# A minibinder against a UrcA family protein from Methylomagnum ishizawai

## The starting design and its pose

The starting design is a 63-residue minibinder with two helices and three strands, set against a UrcA family protein from Methylomagnum ishizawai. The target sequence may represent a single domain of that protein.

Target sequence: MTPPARAALIGALLAFAAAIQAEEGSWEPSTLSPATLDKVRDTLKVYQQCANDETRAHLDDKMDSRQVADLILRNCEDKLNGIKTAFDAEKVPASISERYMRSKRSMAAQQILRVVMAHQAMQSAQAAH

Starting binder: SKLEAAIEAAKGDPEALRAIIRLLARTGSAEVIEEIDDDPESTIYILEDPSGRAYIFPVKKPQ

Modelled complex:
């Protein structure tokens, strides 16, 4: 058995373990400046405005309410890019920023669904009269 | 800052972190501006101190 082959195998295992630990580096706190918080808040305001405008634009669509919400979310997705940029600048781990953005998408989806479903229910009630 | 020192002292101890977060919020020494509880493994917090600086970090959930 040659030393190079065993050393290469051990080195590969150590590199793999380091890569796994790097992905879990989200346990370290990251500092956010007031300017970064303002950027995140402004970005969320733009995202919410997009979702509101798109909801109004699609309120009468003859589609399942979940399909309407998915369409609106897709149309507004690029409005969240500023959050990733702001967090990357503060060295927030990508896993944390992705969870943050996913949470904001989920909140928007729930609000869109409530509005679209309420409107579709009202339309159904009006058609029955 | 007091917030930064407290987080650093308790990182790696989720129970201590949760206790510190509750104490700081109760005493007004920090504000919890985000609490993202979307994952079974951890909750993401954003805490803001009176200077307007904030800290974002995960806290492991109880097993």
């Amino acid at each position: 058995m040659t030393p190079p082959a065993r050393a290469a195998l051990i080195g590969a295992l150590l590199a793999f373990a380091a890569a796994i630990q790097a992905e879990e580096g989200s346990w370290e706190p990251s500092t956010l400046s007031p300017a970064t918080l303002d950027k995140v808040r402004d970005t969320l305001k733009v995202y919410q405005q997009c979702a509101n405008d798109e909801t109004r634009a699609h309120l009468d669509d003859k589609m399942d309410s979940r399909q309407v919400a998915d369409l609106i979310l897709r149309n507004c997705e690029d409005k969240l890019n500023g959050i990733k940029t702001a967090f990357d600048a503060e060295k927030v781990p990508a896993s944390i920023s992705e969870r943050y953005m996913r949470s904001k998408r989920s909140m928007a989806a729930q609000q869109i669904l409530r509005v679209v479903m309420a409107h579709q229910a009202m339309q159904s009630a009006q058609a029955a009269h | 800052s007091k917030l930064e020192a407290a987080i650093e002292a308790a990182k790696g101890d989720p129970e201590a972190l949760r206790a510190i977060i509750r104490l700081l919020a109760r005493t007004g020494s920090a504000e919890v501006i985000e609490e993202i509880d979307d994952d079974p493994e951890s909750t993401i917090y954003i805490l803001e101190d009176p200077s307007g600086r904030a800290y974002i970090f995960p806290v492991k959930k109880p097993q």

All structures and outcomes are computed rather than measured, with each effect drawn from a comparison of predicted interfaces.

The binder's third strand runs along a target loop, with backbone hydrogen bonds from binder Ala54 to target Leu32 and from binder Ile56 to target Ser30. Binder Ile36, Ile44, Ile46 and Ile56 form a nonpolar surface that covers target Leu32, Ile96, Tyr100 and their neighbours. Salt bridges surround it: binder Asp38 pairs with target Arg99 and Arg102, binder Glu34 with target Lys104, binder Glu48 with target Arg41, and binder Lys11 with target Glu28.

Every replacement is in the binder. Each variant is made from, and compared with, the best design so far, called the parent.

## The acidic loop and the third strand

The first variant combines p.Asp39Arg, in the loop after the first strand, with p.Ile56Met, in the third strand, and underperforms in silico. Asp39 lies against target Arg99; arginine keeps that contact but brings a positive charge close to target Arg99 and Arg102. Met56 retains the backbone hydrogen bond while trading side-chain contact with target Ser30 for target Tyr100, and binder Ile7 loses touch with target Pro29. Charge repulsion is a plausible cause, although the two replacements cannot be separated.

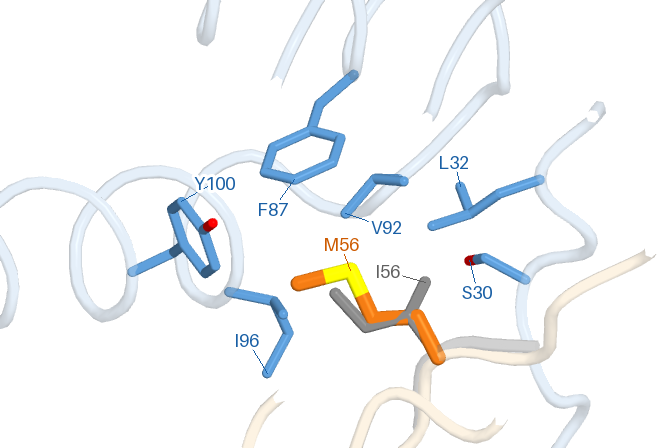
Close-up of p.Ile56Met, with the old side chain in gray, the new one in orange, and target Ser30, Leu32, Phe87, Val92, Ile96 and Tyr100 in blue. Here and below, any dashes link polar atoms that lie close in one sampled model; the text goes by what most predictions agree on, which may be fewer bonds.

In the same loop, p.Asp38Gly is predicted to weaken binding. The aspartate forms salt bridges with target Arg99 and Arg102, whereas glycine makes no lasting contact. Losing a carboxylate beside these arginines probably explains the result, and a more flexible loop may add to the cost.

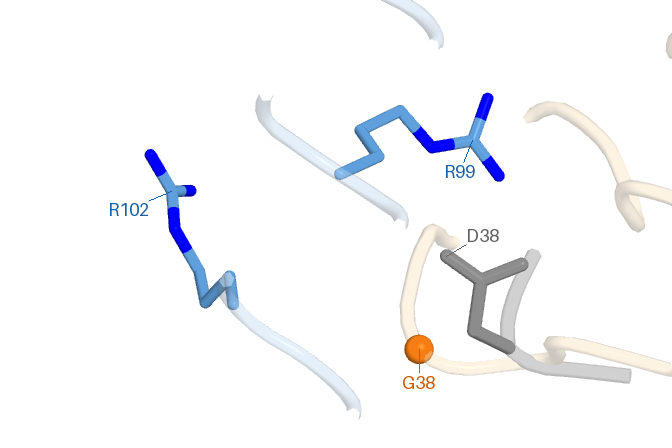
The p.Asp38Gly site with target Arg99 and Arg102.

The third-strand replacement p.Tyr55Phe leaves predicted binding essentially unchanged. Either ring rests against target Thr31, which suggests that the tyrosine hydroxyl contributes little.

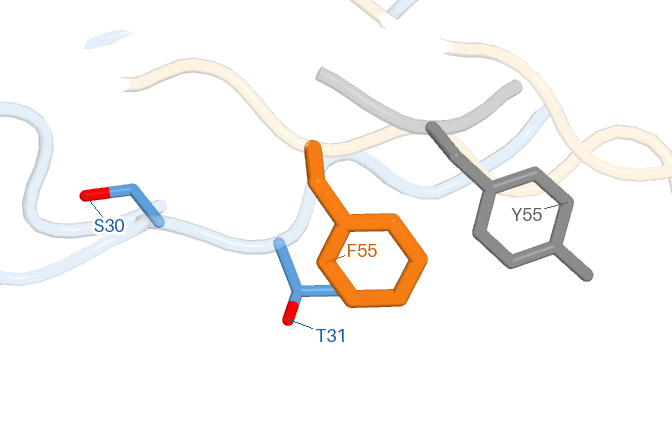
Close-up of p.Tyr55Phe with target Ser30 and Thr31.

Near the end of that strand, p.Lys60Arg performs on a par with the parent in silico. Both side chains are long and positively charged, and both lie against target Trp27, so the larger guanidinium group appears to add nothing of value.

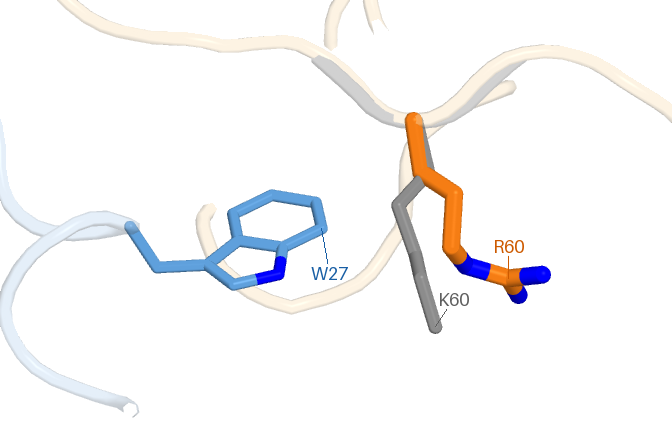
The p.Lys60Arg site beside target Trp27.

Together, p.Gly52Ile and p.Val59Pro, toward opposite ends of the third strand, are expected to reduce affinity sharply. In the parent, Gly52 only grazes target Ser33, Pro34 and Leu37, and Val59 is in marginal contact with target Trp27. The variant cannot be placed reliably on the target, so its contacts are unknown. A branched side chain may not fit where glycine sits, and proline removes a backbone NH and restricts the strand's geometry. Either could distort the strand that pairs with the target.

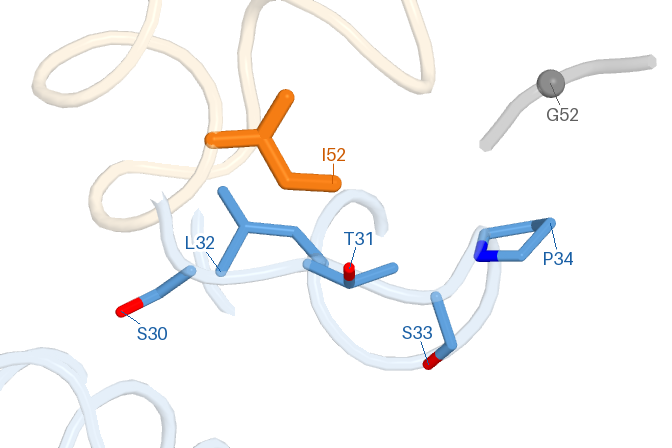
The p.Gly52Ile site, with the variant laid onto the parent's pose beside target Ser30 through Pro34.

With p.Lys60Asn, modelled affinity stays about the same. The shorter, neutral asparagine still meets target Trp27. Taken with the arginine variant, this suggests that position 60 depends on neither a positive charge nor a long side chain. The starting design remains the parent.

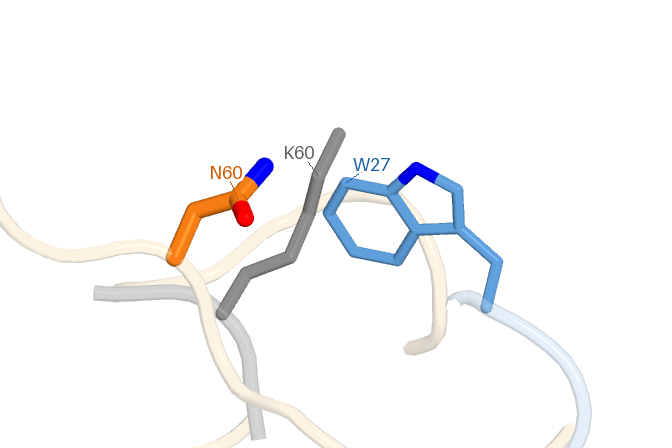
Close-up of p.Lys60Asn with target Trp27.

## The second strand and the rim along the target loop

The second-strand replacement p.Ser42Asn is predicted to strengthen binding. Serine and asparagine both hydrogen-bond to target Arg99, including through the backbone, so the local contacts do not explain the gain. The differences lie elsewhere: binder Ile7, Ile36 and Arg53 gain contact with target Trp27, Arg99 and Pro34, respectively. Meanwhile, binder Lys11 loses its salt bridge to target Glu28, binder Glu34 its hydrogen bond to target Tyr100, and binder Ile46 its contact with target Leu32. This pattern suggests a small shift of the whole pose. The variant becomes the parent.

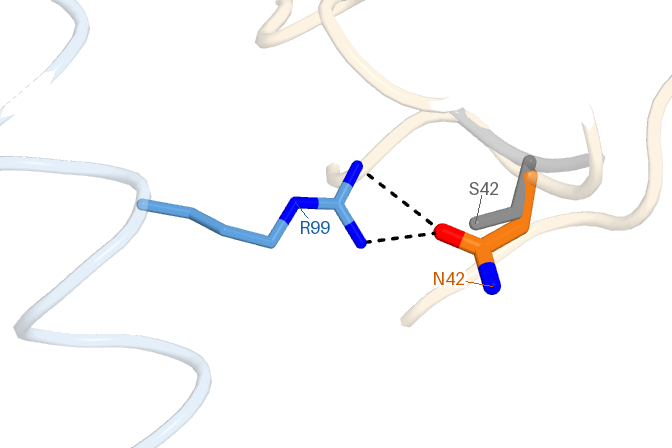
The p.Ser42Asn site and target Arg99, with the previous binder laid onto the new pose.

On this background, p.Arg53Lys in the third strand makes no appreciable difference in silico. Arginine touches target Pro34, and lysine touches both Pro34 and Thr31 of the target. The charge and a long aliphatic stem are conserved, which may be why the two behave alike.

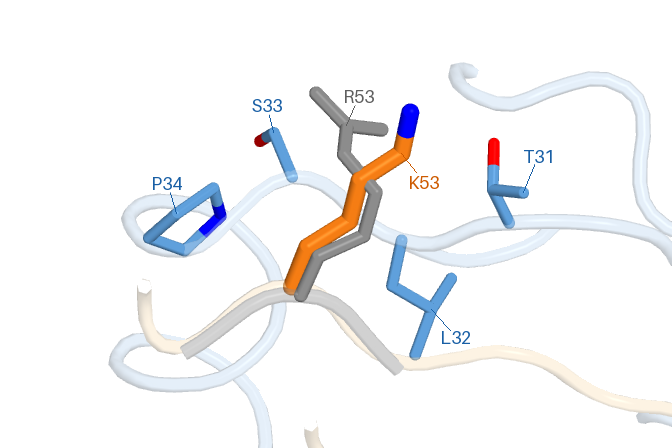
Close-up of p.Arg53Lys with target Thr31, Leu32, Ser33 and Pro34.

Pairing p.Ile7Met with p.Lys11His in the first helix is expected to leave affinity much as it is. Both original residues lie against target Trp27. Met7 only brushes it, while His11 keeps the contact and adds a hydrogen bond. The changes may offset each other, or both may matter little. Neither this pair nor Lys53 is carried forward.

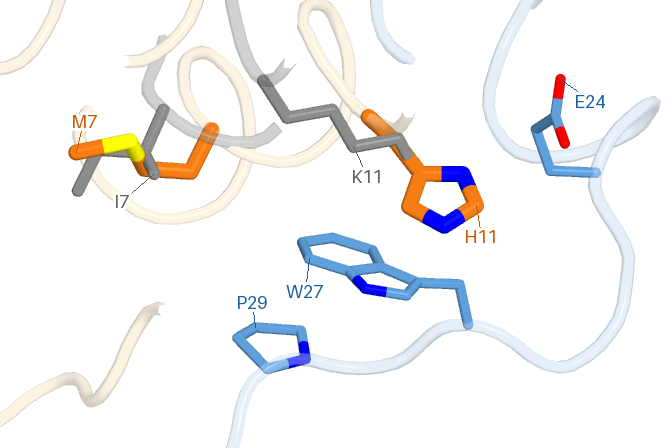
The p.Lys11His and p.Ile7Met sites with target Glu24, Trp27 and Pro29.

## The sheet face and the second helix

A variant carrying p.Glu34Asp in the first strand and p.Phe57Leu in the third outperforms the parent in silico. Asp34, shorter by a methylene group, keeps the salt bridge to target Lys104 but no longer leans on target Tyr100. Leu57 contacts target Pro29, as phenylalanine does. A shorter acid might form its ion pair with less loss of flexibility, or leucine might fit the target loop more comfortably, but neither replacement is tested alone. Both pass into the new parent.

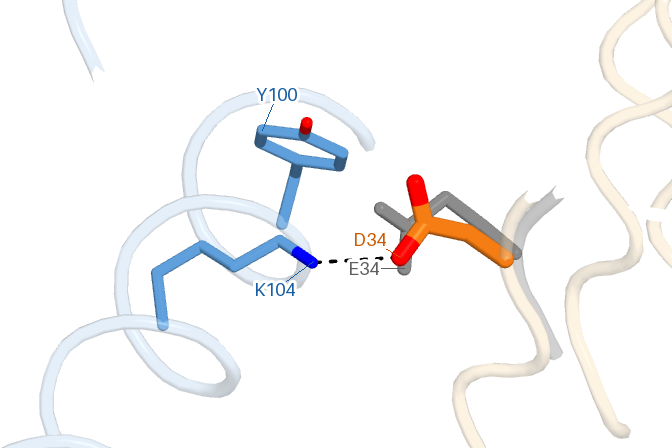
Close-up of p.Glu34Asp with target Tyr100 and Lys104.

In the second helix, p.Ile21Glu is expected to enhance affinity. Neither residue makes a persistent contact with the target, but nearby positions become engaged. Binder Ala19 settles against target Trp27, and binder Arg22 forms a hydrogen bond to the backbone of that tryptophan and a salt bridge with target Glu28. The benefit therefore seems indirect, perhaps because exchanging a nonpolar residue for a charged one alters how the helix sits. Glu21 is carried forward.

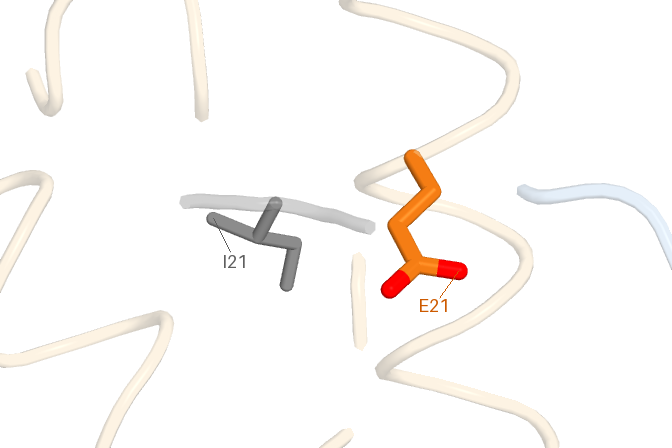
The p.Ile21Glu site, with the previous binder laid onto the new pose and no target residue near enough to be drawn.

The combination of p.Ile44Ser in the second strand and p.Arg53Thr in the third underperforms by a wide margin in silico. Ile44 nestles against target Ile96 and Arg99, contacts that the small, polar serine does not sustain. Arg53 lies along target Thr31 and Pro34, which threonine scarcely reaches. Binder Arg22 and Asp38 also lose their salt bridges to target Glu28 and Arg99, respectively, and binder Ile36 leaves target Ser103. New contacts from binder Asp34 to target Tyr100 and from binder Asp39 to target Arg99 do not compensate. A gap in the nonpolar surface is a likely contributor, although the share of each replacement is unknown.

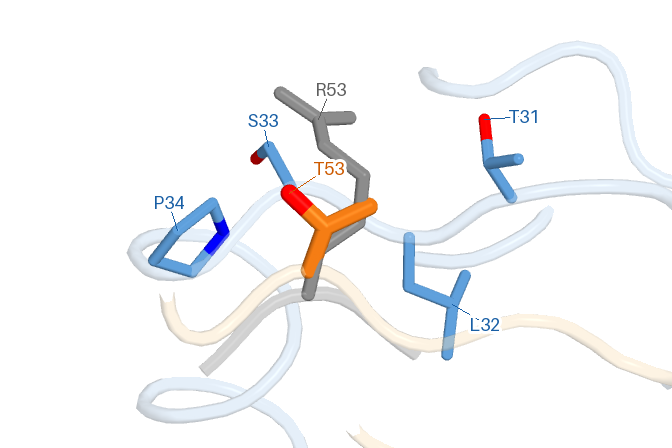
Close-up of p.Arg53Thr with target Thr31, Leu32, Ser33 and Pro34.

Reversing a charge in the second helix with p.Glu15Arg has little effect on predicted binding. Glutamate makes only glancing contact with target Trp27, whereas arginine rests against it. The fuller contact brings no evident benefit, and the parent keeps Glu15.

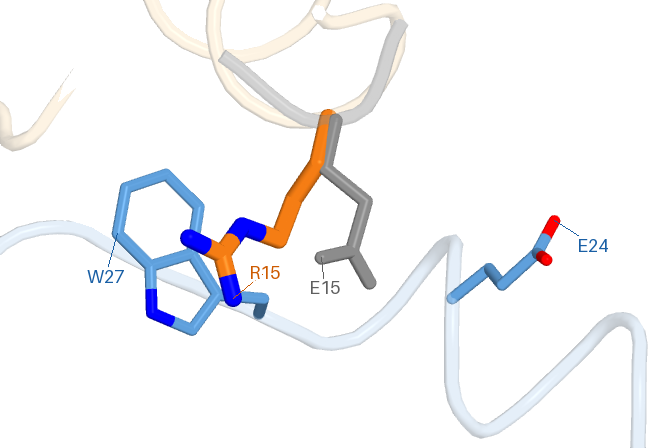
The p.Glu15Arg site with target Glu24 and Trp27.

In the first strand, p.Ile36Thr is predicted to weaken binding greatly. Isoleucine spans target Arg99, Tyr100 and Ser103; threonine, also branched but smaller and polar, reaches only Tyr100 and Ser103. Target Arg99 additionally loses its salt bridge and close contact with binder Asp38, and its backbone hydrogen bond with binder Asn42. New contacts, including a hydrogen bond from binder Asp34 to target Tyr100, do not make up the loss. The isoleucine probably supports the aliphatic stem of target Arg99, holding it in place for its polar partners.

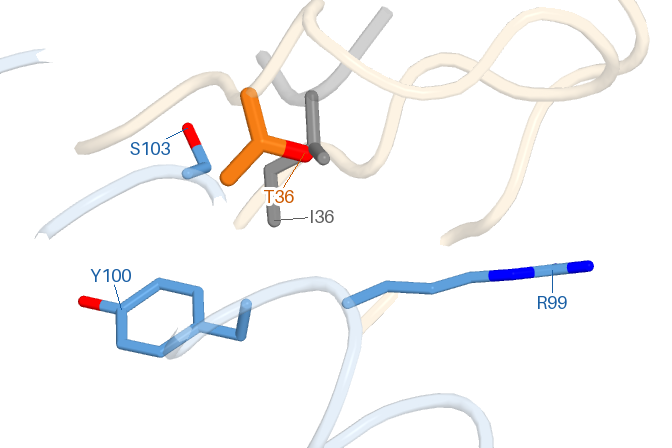
Close-up of p.Ile36Thr with target Arg99, Tyr100 and Ser103.

Shortening a second-helix side chain with p.Arg18Ala is neutral in silico. Neither arginine nor alanine holds a stable contact with the target, consistent with a position outside the interface. The parent is unchanged.

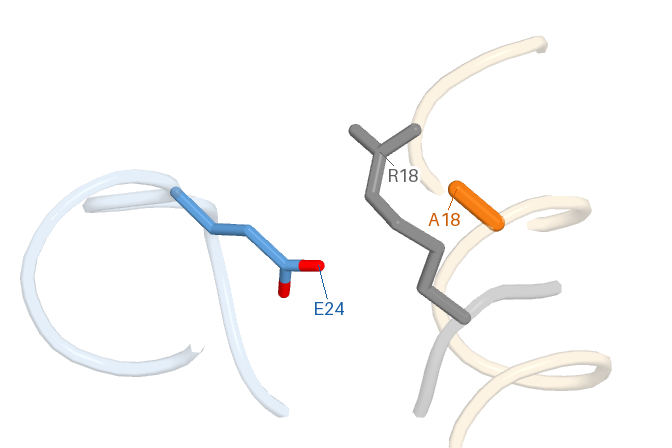
The p.Arg18Ala site with target Glu24.

The replacement p.Asn42Ser, which restores the original second-strand residue, roughly matches the parent in predicted affinity. The hydrogen bonds to target Arg99 persist, and binder Arg53 gains one to target Thr31. The earlier advantage of asparagine thus appears to depend on the surrounding sequence, which now differs at binder positions 21, 34 and 57. The parent keeps Asn42.

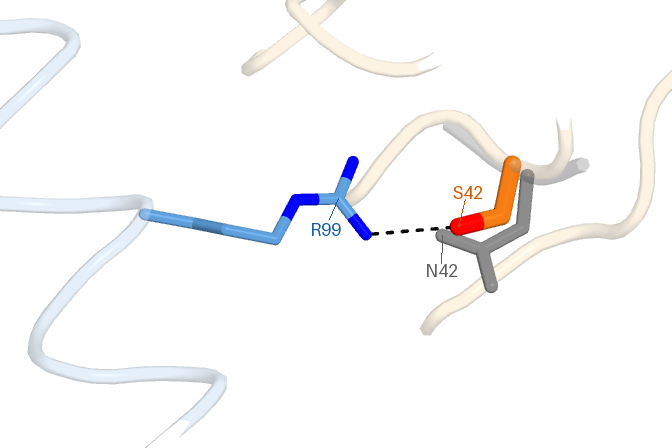
Close-up of p.Asn42Ser with target Arg99.

## The interface as a whole

The best design carries p.Ile21Glu, p.Glu34Asp, p.Ser42Asn and p.Phe57Leu. It far outperforms the starting design in silico, and its interface is predicted with confidence.

Final binder: SKLEAAIEAAKGDPEALRAIERLLARTGSAEVIDEIDDDPENTIYILEDPSGRAYILPVKKPQ

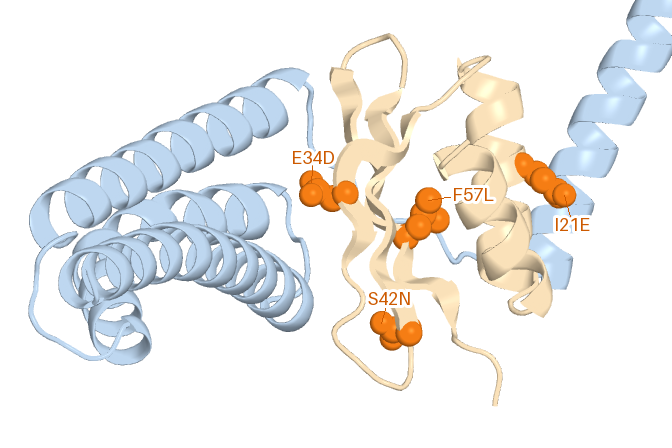
The final complex, with the target in pale blue, the binder in pale orange and the side chains that differ from the start as orange spheres.

The predictions favor a binder that pairs a strand with target Ser30 and Leu32, here through the backbone of Ile56 and Ala54, and presents bulky nonpolar side chains to the target helix bearing Ile96, Arg99 and Tyr100. Binder Ile36 has the clearest support; Ile44 and Ile56 are changed only alongside other residues, and Ile46 is untested. Acidic side chains suit the basic border of this patch, especially binder Asp38 opposite target Arg99 and Arg102. Binder Asp34 and the untested Glu48 likewise pair with target Lys104 and Arg41. At binder position 42, either serine or asparagine supplies the hydrogen bonds to target Arg99.

The predictions also favor a second helix that engages target Trp27 and Glu28 through binder Ala19 and Arg22, an arrangement that appears with Glu21. The replacements tried at binder positions 7, 11, 15, 18, 55 and 60 are tolerated without evident gain. The changes to avoid are a smaller, polar residue at binder position 36 and removal of the acid at 38. On the less direct evidence of paired replacements, the predictions also disfavor arginine at 39 with methionine at 56, small polar residues at 44 and 53, and a bulky residue at 52 with proline at 59.